Mutating a nanobody against a grass Smr domain-containing protein

The target is an Smr domain-containing protein from Poaceae: SQFQMPELQGLIQEQNPAIDLCGLHASEAMHVLNNELNNRRKIARSTGRRLQAIIISNPRTPARLTAAIEQYLLEHGLQYTQAQPGLFRVLLQ

The starting binder is a nanobody, numbered sequentially rather than by an antibody scheme: DVQLVESGGGVVQPGGSLRLSCVASGYTGSILVMGWYRQAPGKEREKVAHIFDSGSISYADSAKGRFTISRDESKNTVYLQMNSLRPEDTAAYYCRAIISGSGRPYWGQGTLVTVSS

In silico complex, binder last:
Amino acid sequence: SQFQMPELQGLIQEQNPAIDLCGLHASEAMHVLNNELNNRRKIARSTGRRLQAIIISNPRTPARLTAAIEQYLLEHGLQYTQAQPGLFRVLLQ
Amino acid sequence: DVQLVESGGGVVQPGGSLRLSCVASGYTGSILVMGWYRQAPGKEREKVAHIFDSGSISYADSAKGRFTISRDESKNTVYLQMNSLRPEDTAAYYCRAIISGSGRPYWGQGTLVTVSS
């Protein structure tokens, strides 16, 4: 419910929608993630703003996808938290 | 509103050909992945073919060698050329698109393909 994620409600808006990876094959998911984060990172850099991105994957998603997402974030030097299984908050600057 | 409109389905004899089309409209941003799924009666929906914005293409094993996915220069329309059709290709064929900035994939309403003698 919204009650379990109050800090995230203000970040998920029409202008900053969540990156929803649910129902995607692994190669699709990583392609989408790369594209969305790169675009939002460009915006953060060009505006000088600190932005946050919300990544949603199905909590029943195989651990391999969750690990791939974390590896991607670490390799790109992105700060993140995992508020619950299948949900990442990423800081972009 | 984002819309995906399929066309080109119909009834053909085994060995025949059909060309499916799907036009995406009403979106903002770019299409990252576009492609085709199908669902036969009593079966789960399955991938047929994908094309990524990079131009990379992926086919299901059942489609390799017989089906070809392509797209137009504007990248808002994809085609599925289906050759050497078999009765087991009978299904509803659905277009699916994943669009940048969106939180979910979008689906068309489907177009029916029937392969029978």

Every structure and binding outcome here is computed, not measured.

Trial 1 evaluates the binder mutations F52->L, D53->E, I98->V and G103->S. This binder is predicted to bind far more weakly than the starting sequence, which remains the working design. Originally, binder F52 rests against target E28 and H31, binder D53 hydrogen-bonds to target H31, and binder I98 covers target L24 and V32. The variant has no reliable pose, so its new contacts are unknown.

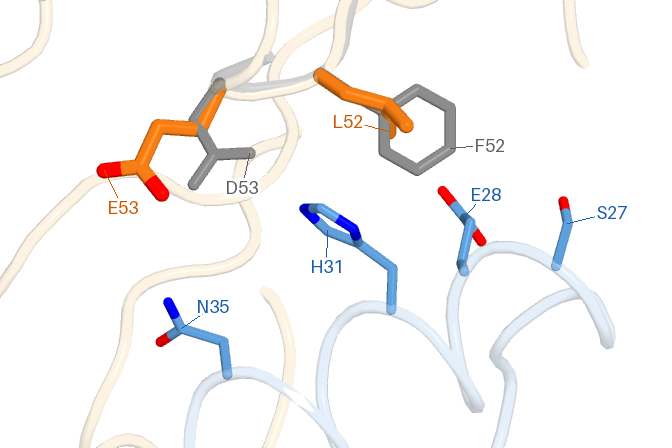
F52->L and D53->E overlaid on the earlier pose near target E28 and H31, with old side chains gray, new ones orange and target residues blue. Each close-up shows one of several predicted models, with close polar atoms joined by dashes; a bond that most other predictions lack is treated as absent in the text.

In trial 2, with R96->K and G101->L included, the binder is expected to fall far short of the working design. Binder R96 forms a salt bridge with target E28, and the backbone of binder G101 hydrogen-bonds to target E36. The variant cannot be placed confidently. Lysine may lack arginine's reach, or leucine may restrict a loop that needs glycine's flexibility.

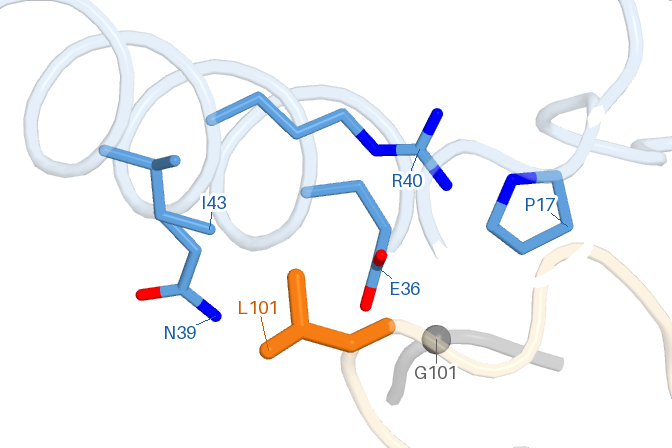
G101->L near target E36, N39 and R40.

Trial 3 makes D53->S and I98->V, and the predicted consequence for complex formation is a large loss. No dependable pose emerges. Both side chains get shorter, which could cost the hydrogen bond to target H31 and loosen the hydrophobic packing over target L24 and V32.

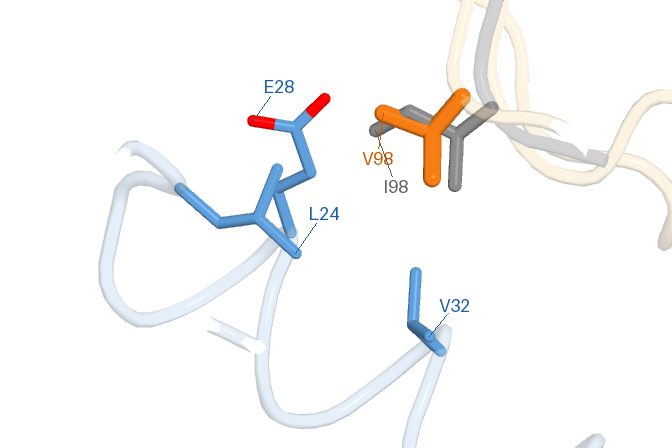
I98->V beside target L24, E28 and V32.

Trial 4 tests V33->F, D53->T, R104->V and P105->Q. Modelled binding is far weaker than the working design's. Of these binder residues, only D53 has a substantial contact, its hydrogen bond to target H31. Losing that bond or crowding the interface with phenylalanine could explain why the variant finds no settled position.

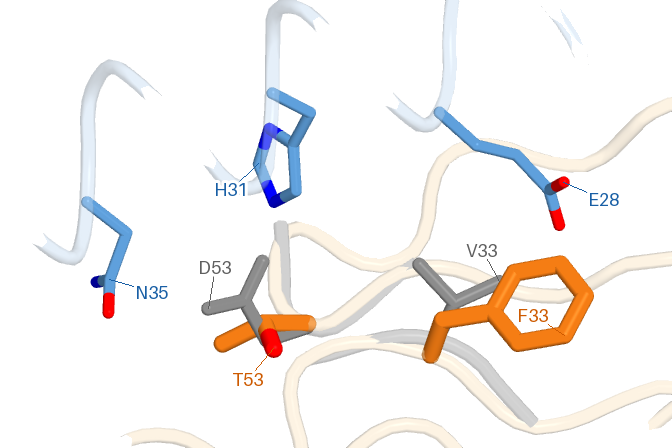
V33->F and D53->T overlaid on the earlier pose near target E28, H31 and N35.

Carrying L32->F, H50->L, R96->I and S102->R, the trial 5 binder is predicted to underperform the working design badly. Binder L32 lies against target V32 and N35, while binder H50 and R96 are the polar partners of target E28. The new pose is uncertain, but leucine and isoleucine side chains cannot hydrogen-bond to a carboxylate, and burying one without partners is generally costly.

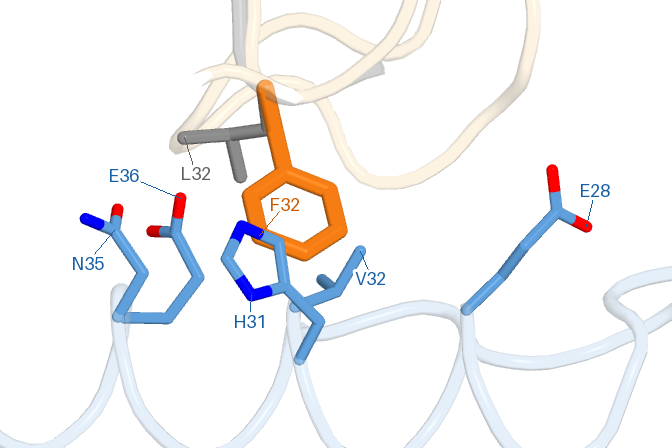
L32->F overlaid on the earlier pose near target H31, V32 and N35.

Trial 6 combines V33->H, D53->Q, I98->V and R104->K, for a large computed loss in binding. No convincing complex results. Binder D53's bond to target H31 and binder I98's packing on target L24 and V32 are again altered together, so their contributions cannot be separated.

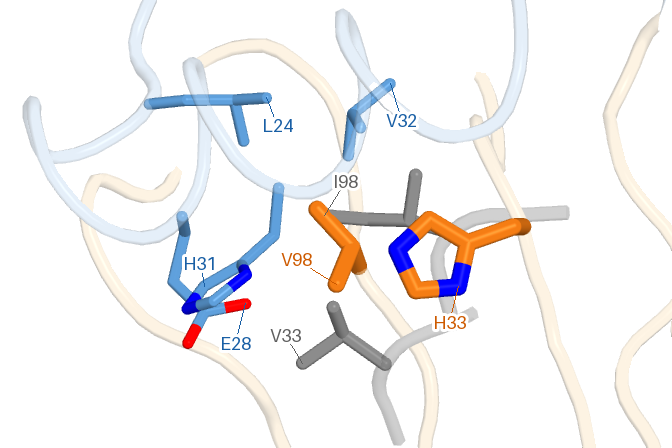
I98->V and V33->H with target L24, E28, H31 and V32.

Trial 7 evaluates V33->T and S102->R. This binder is predicted to bind more weakly than the working design. Binder V33 only grazes target E28 and H31, and binder S102 grazes target A18. Such faint contacts do not explain the loss, and the variant offers no trustworthy pose to inspect.

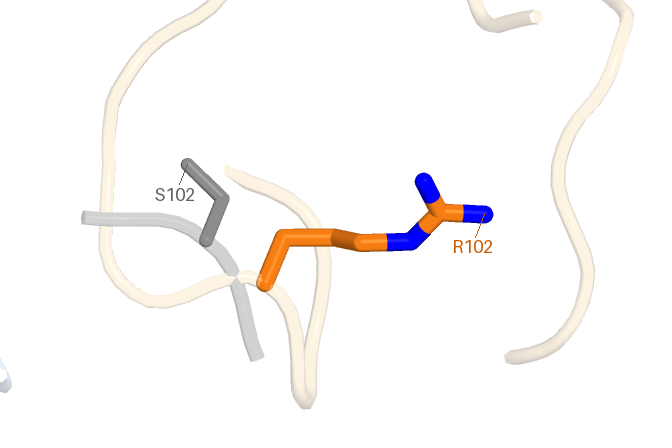
S102->R, with no target residue close enough to draw.

With F52->R and R96->H in place, the trial 8 binder is expected to trail the working design by a wide margin. The mutations remove both the aromatic ring lying on target E28 and H31 and the arginine paired with target E28. The placement becomes uncertain, suggesting that a positive charge at binder position 52 does not compensate.

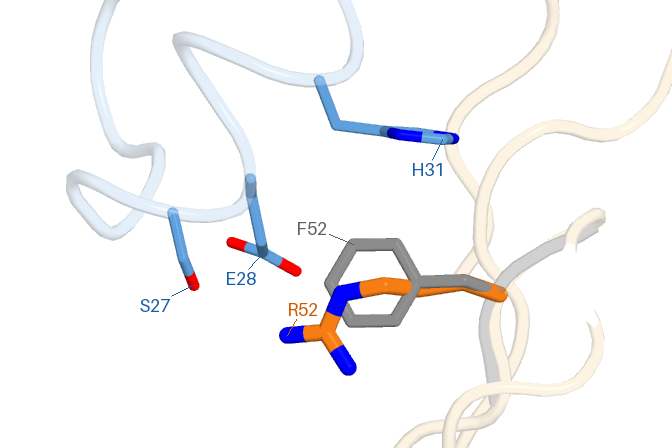
F52->R overlaid on the earlier pose near target S27, E28 and H31.

Trial 9 introduces R96->S and S102->W, and the modelled result is a large loss. Serine cannot reproduce the salt bridge to target E28, and tryptophan adds considerable bulk where binder S102 merely brushes target A18. Either might account for the lack of a clear pose.

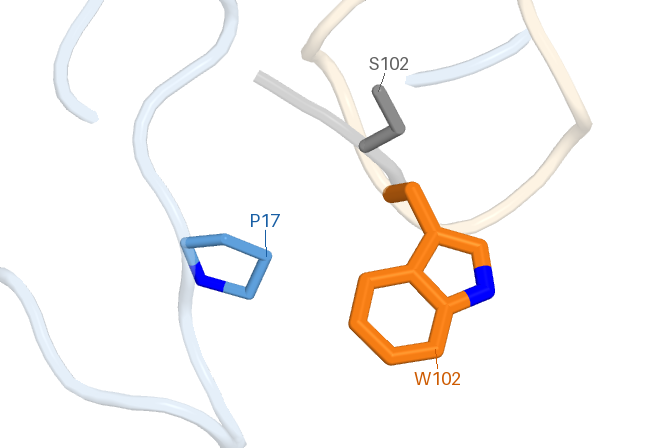
S102->W near target P17.

Trial 10 tests H50->N and G103->K. Predicted binding is far weaker than the working design's. Binder H50 both presses against target E28 and hydrogen-bonds to it, while binder G103 skims target A18 and D20. The variant's contacts are unresolved, but asparagine may not match the ring's reach, and lysine may not fit where glycine does.

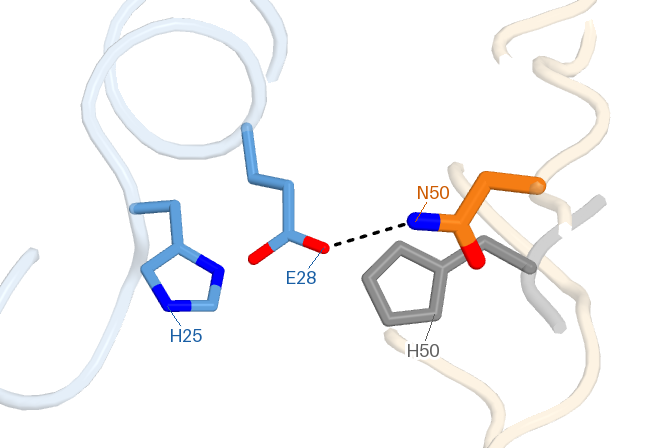
H50->N beside target H25 and E28.

With I98->W and R104->S included, the trial 11 binder is predicted to outbind the working design, and it takes over that role. In the binder's CDR3 loop, W98 keeps the packing on target L24 and V32 and adds a hydrogen bond to the backbone of target D20. Tryptophan plausibly suits this spot because it combines a broad hydrophobic face with a hydrogen-bond donor, although binder S104, still at the fringe, may also contribute. Target E28 changes partners, gaining a salt bridge with binder K47 and a hydrogen bond with binder S58, while binder R96 leaves it for the backbone of target C22.

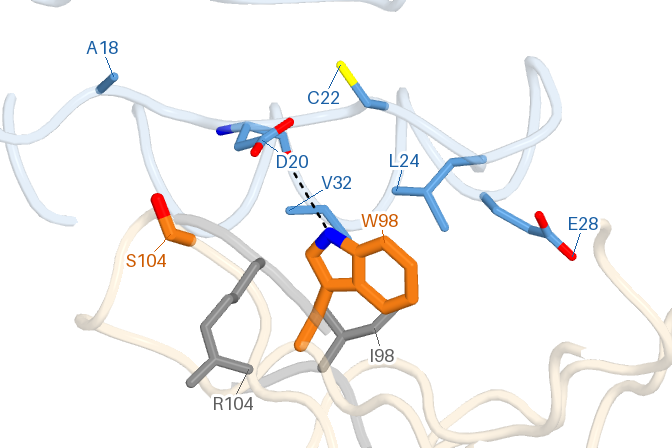
I98->W and R104->S with target A18, D20, L24 and V32.

Trial 12 makes L32->H, G101->T, S104->A and P105->E, and the predicted consequence is a large loss. In the working design, binder L32 meets target N35, binder G101 bonds to target E36, and binder P105 rests on target D20. The variant has no credible pose. Glutamate could be repelled by target D20, and branched threonine could distort the glycine's backbone geometry.

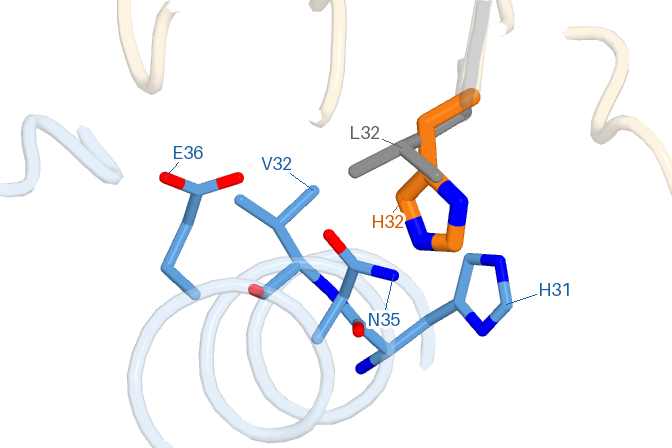
L32->H overlaid on the earlier pose near target V32 and N35.

Trial 13 evaluates V33->I and S100->N. This binder is predicted to bind more strongly and becomes the working design. Where binder V33 hardly reaches the target, I33 sits against target E28 and V32, so its extra carbon may fill a gap. Binder N100 trades serine's hydrogen bonds to target N35 and N39 for packing against the former. The backbone of binder G103 gains a bond to target E36, while binder S58, R96 and W98 lose their hydrogen bonds. A closer fit may outweigh those losses.

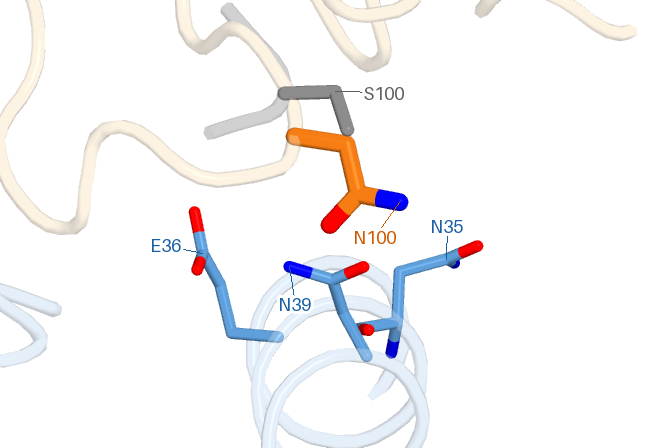
S100->N beside target N35, E36 and N39.

Carrying L32->E and N100->D, the trial 14 binder is expected to do far worse than the working design. Both original side chains lean on target N35, and the variant cannot be positioned reliably. Adding negative charges so near target E36 may cause repulsion.

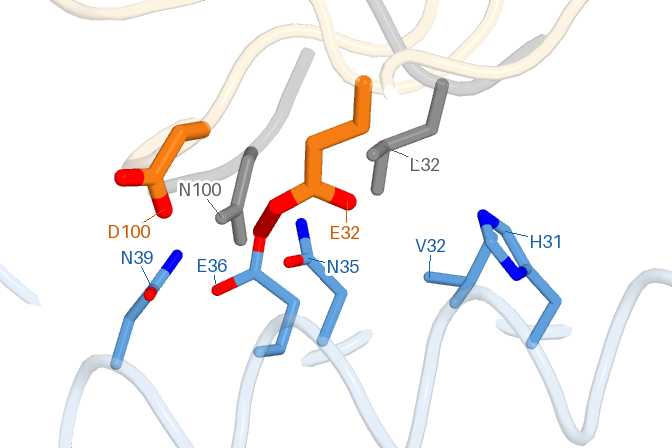
L32->E and N100->D near target V32, N35, E36 and N39.

Trial 15 pairs F52->D with G103->V, for a computed loss in binding. Binder D52 gives up phenylalanine's contact with target E28 and H31. Binder V103 touches target P17 but lacks glycine's backbone hydrogen bonds to target D20 and E36, perhaps because a side chain prevents so close an approach. Binder K47 also loses its salt bridge with target E28, and new contacts with target L24, H25 and E28 apparently do not make up the difference.

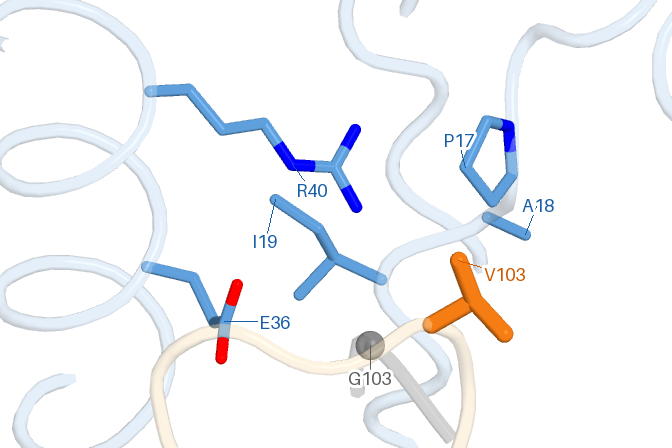
G103->V near target P17, A18, I19 and E36.

Trial 16 tests F52->L and W98->V. Modelled binding is far weaker than the working design's. Both aromatic rings go, one from target E28 and H31 and the other from target L24 and V32, and no firm pose remains. Every variant with valine at binder position 98 has fared badly, which suggests it is too small, though it has never been tested alone.

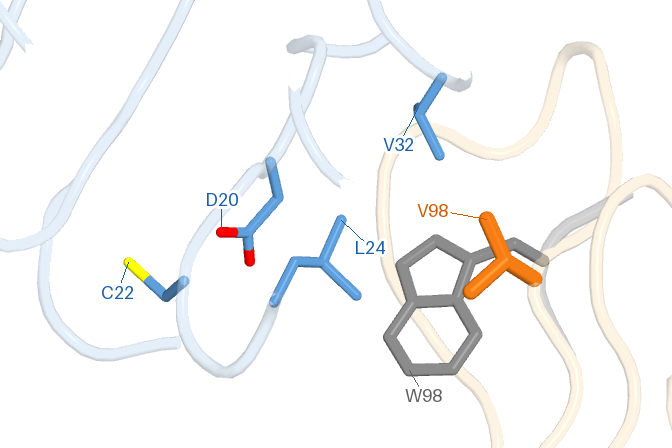
W98->V with target D20, L24 and V32.

With S58->R, W98->Y, G101->H and S102->L included, the trial 17 binder is predicted to lag far behind the working design. Binder Y98 still covers target L24 and V32, but binder H101 loses glycine's backbone bond to target E36, and binder N100 comes off target N35. Binder R58 and L102 make only glancing contacts, and binder R96 replaces K47 in the salt bridge with target E28. A loosened CDR3 grip on the target helix is one plausible cause.

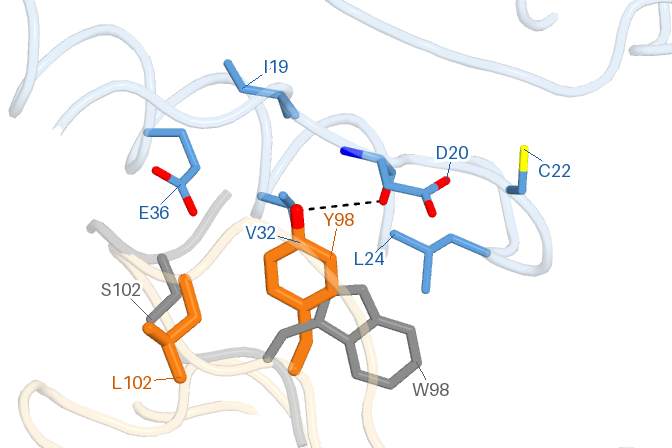
W98->Y and S102->L with target I19, L24, V32 and E36.

Trial 18 makes F52->L, R96->Q, S104->R and P105->M. The predicted consequence is a gain, and all four enter the working design. Binder M105 lies on target L24, whereas proline lay on target D20, and binder W98 now also reaches target I19, possibly making a better hydrophobic patch. Binder L52 retains contact with target H31 but not E28. Binder R96 had only a marginal contact by now, which may be why glutamine is tolerated, and the restored R104 has no steady partner. In the binder's framework, Y37 gains a hydrogen bond to target E28 as K47 leaves that residue for target H25.

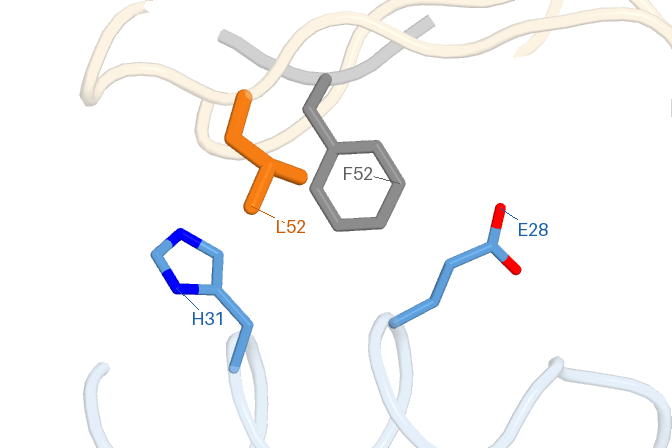
F52->L beside target E28 and H31.

Trial 19 evaluates L52->F and N100->R. This binder is predicted to bind more weakly than the working design. Binder F52 regains contact with target E28, but binder R100 only brushes target N35 and N39, where asparagine sat snugly. The backbones of binder S102 and G103 also lose their bonds to target E36. The long arginine may displace the loop, costing more than the added packing elsewhere returns.

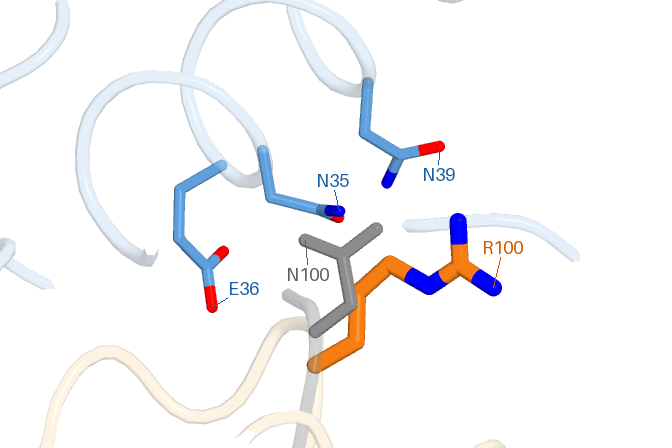
N100->R near target N35, E36 and N39.

The best design comes from trial 18 and is predicted to bind far better than the start. It carries V33->I, F52->L, R96->Q, I98->W, S100->N and P105->M: DVQLVESGGGVVQPGGSLRLSCVASGYTGSILIMGWYRQAPGKEREKVAHILDSGSISYADSAKGRFTISRDESKNTVYLQMNSLRPEDTAAYYCQAWINGSGRMYWGQGTLVTVSS

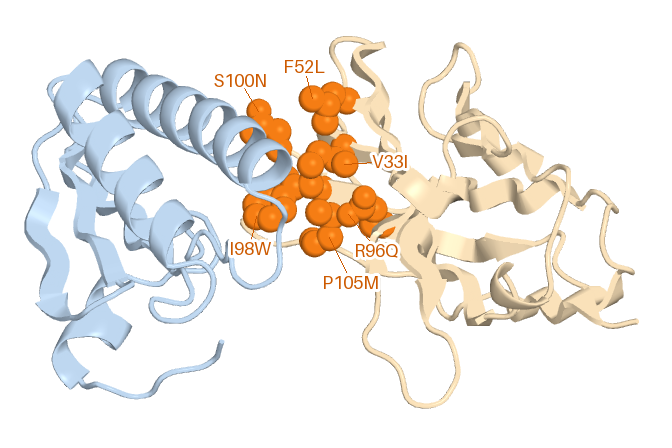
The whole final complex, with the target pale blue, the binder pale orange and the side chains that differ from the start as orange spheres.

Since every trial changes several residues, the preferences at single positions are inferences. The predictions favor generous hydrophobic cover for target I19, L24 and V32, supplied by tryptophan at binder position 98 together with binder I33, M105 and L32. They also favor polar partners for the target's acidic residues. Binder H50 and Y37 hydrogen-bond to target E28, with no salt bridge required, while binder W98 and the backbone of G101, S102 and G103 bond to target E36. Binder G103 also pairs with the backbone of target D20. Along the target helix, H31 is best served by binder D53 and a hydrophobic side chain at binder position 52, and target N35 and N39 by a compact, neutral binder N100.

On the binder, the predictions disfavor shrinking position 98, replacing H50 or D53, putting charge at positions 32, 52 or 100, and enlarging positions 101 to 103, where small residues appear to let the backbone itself hold the target.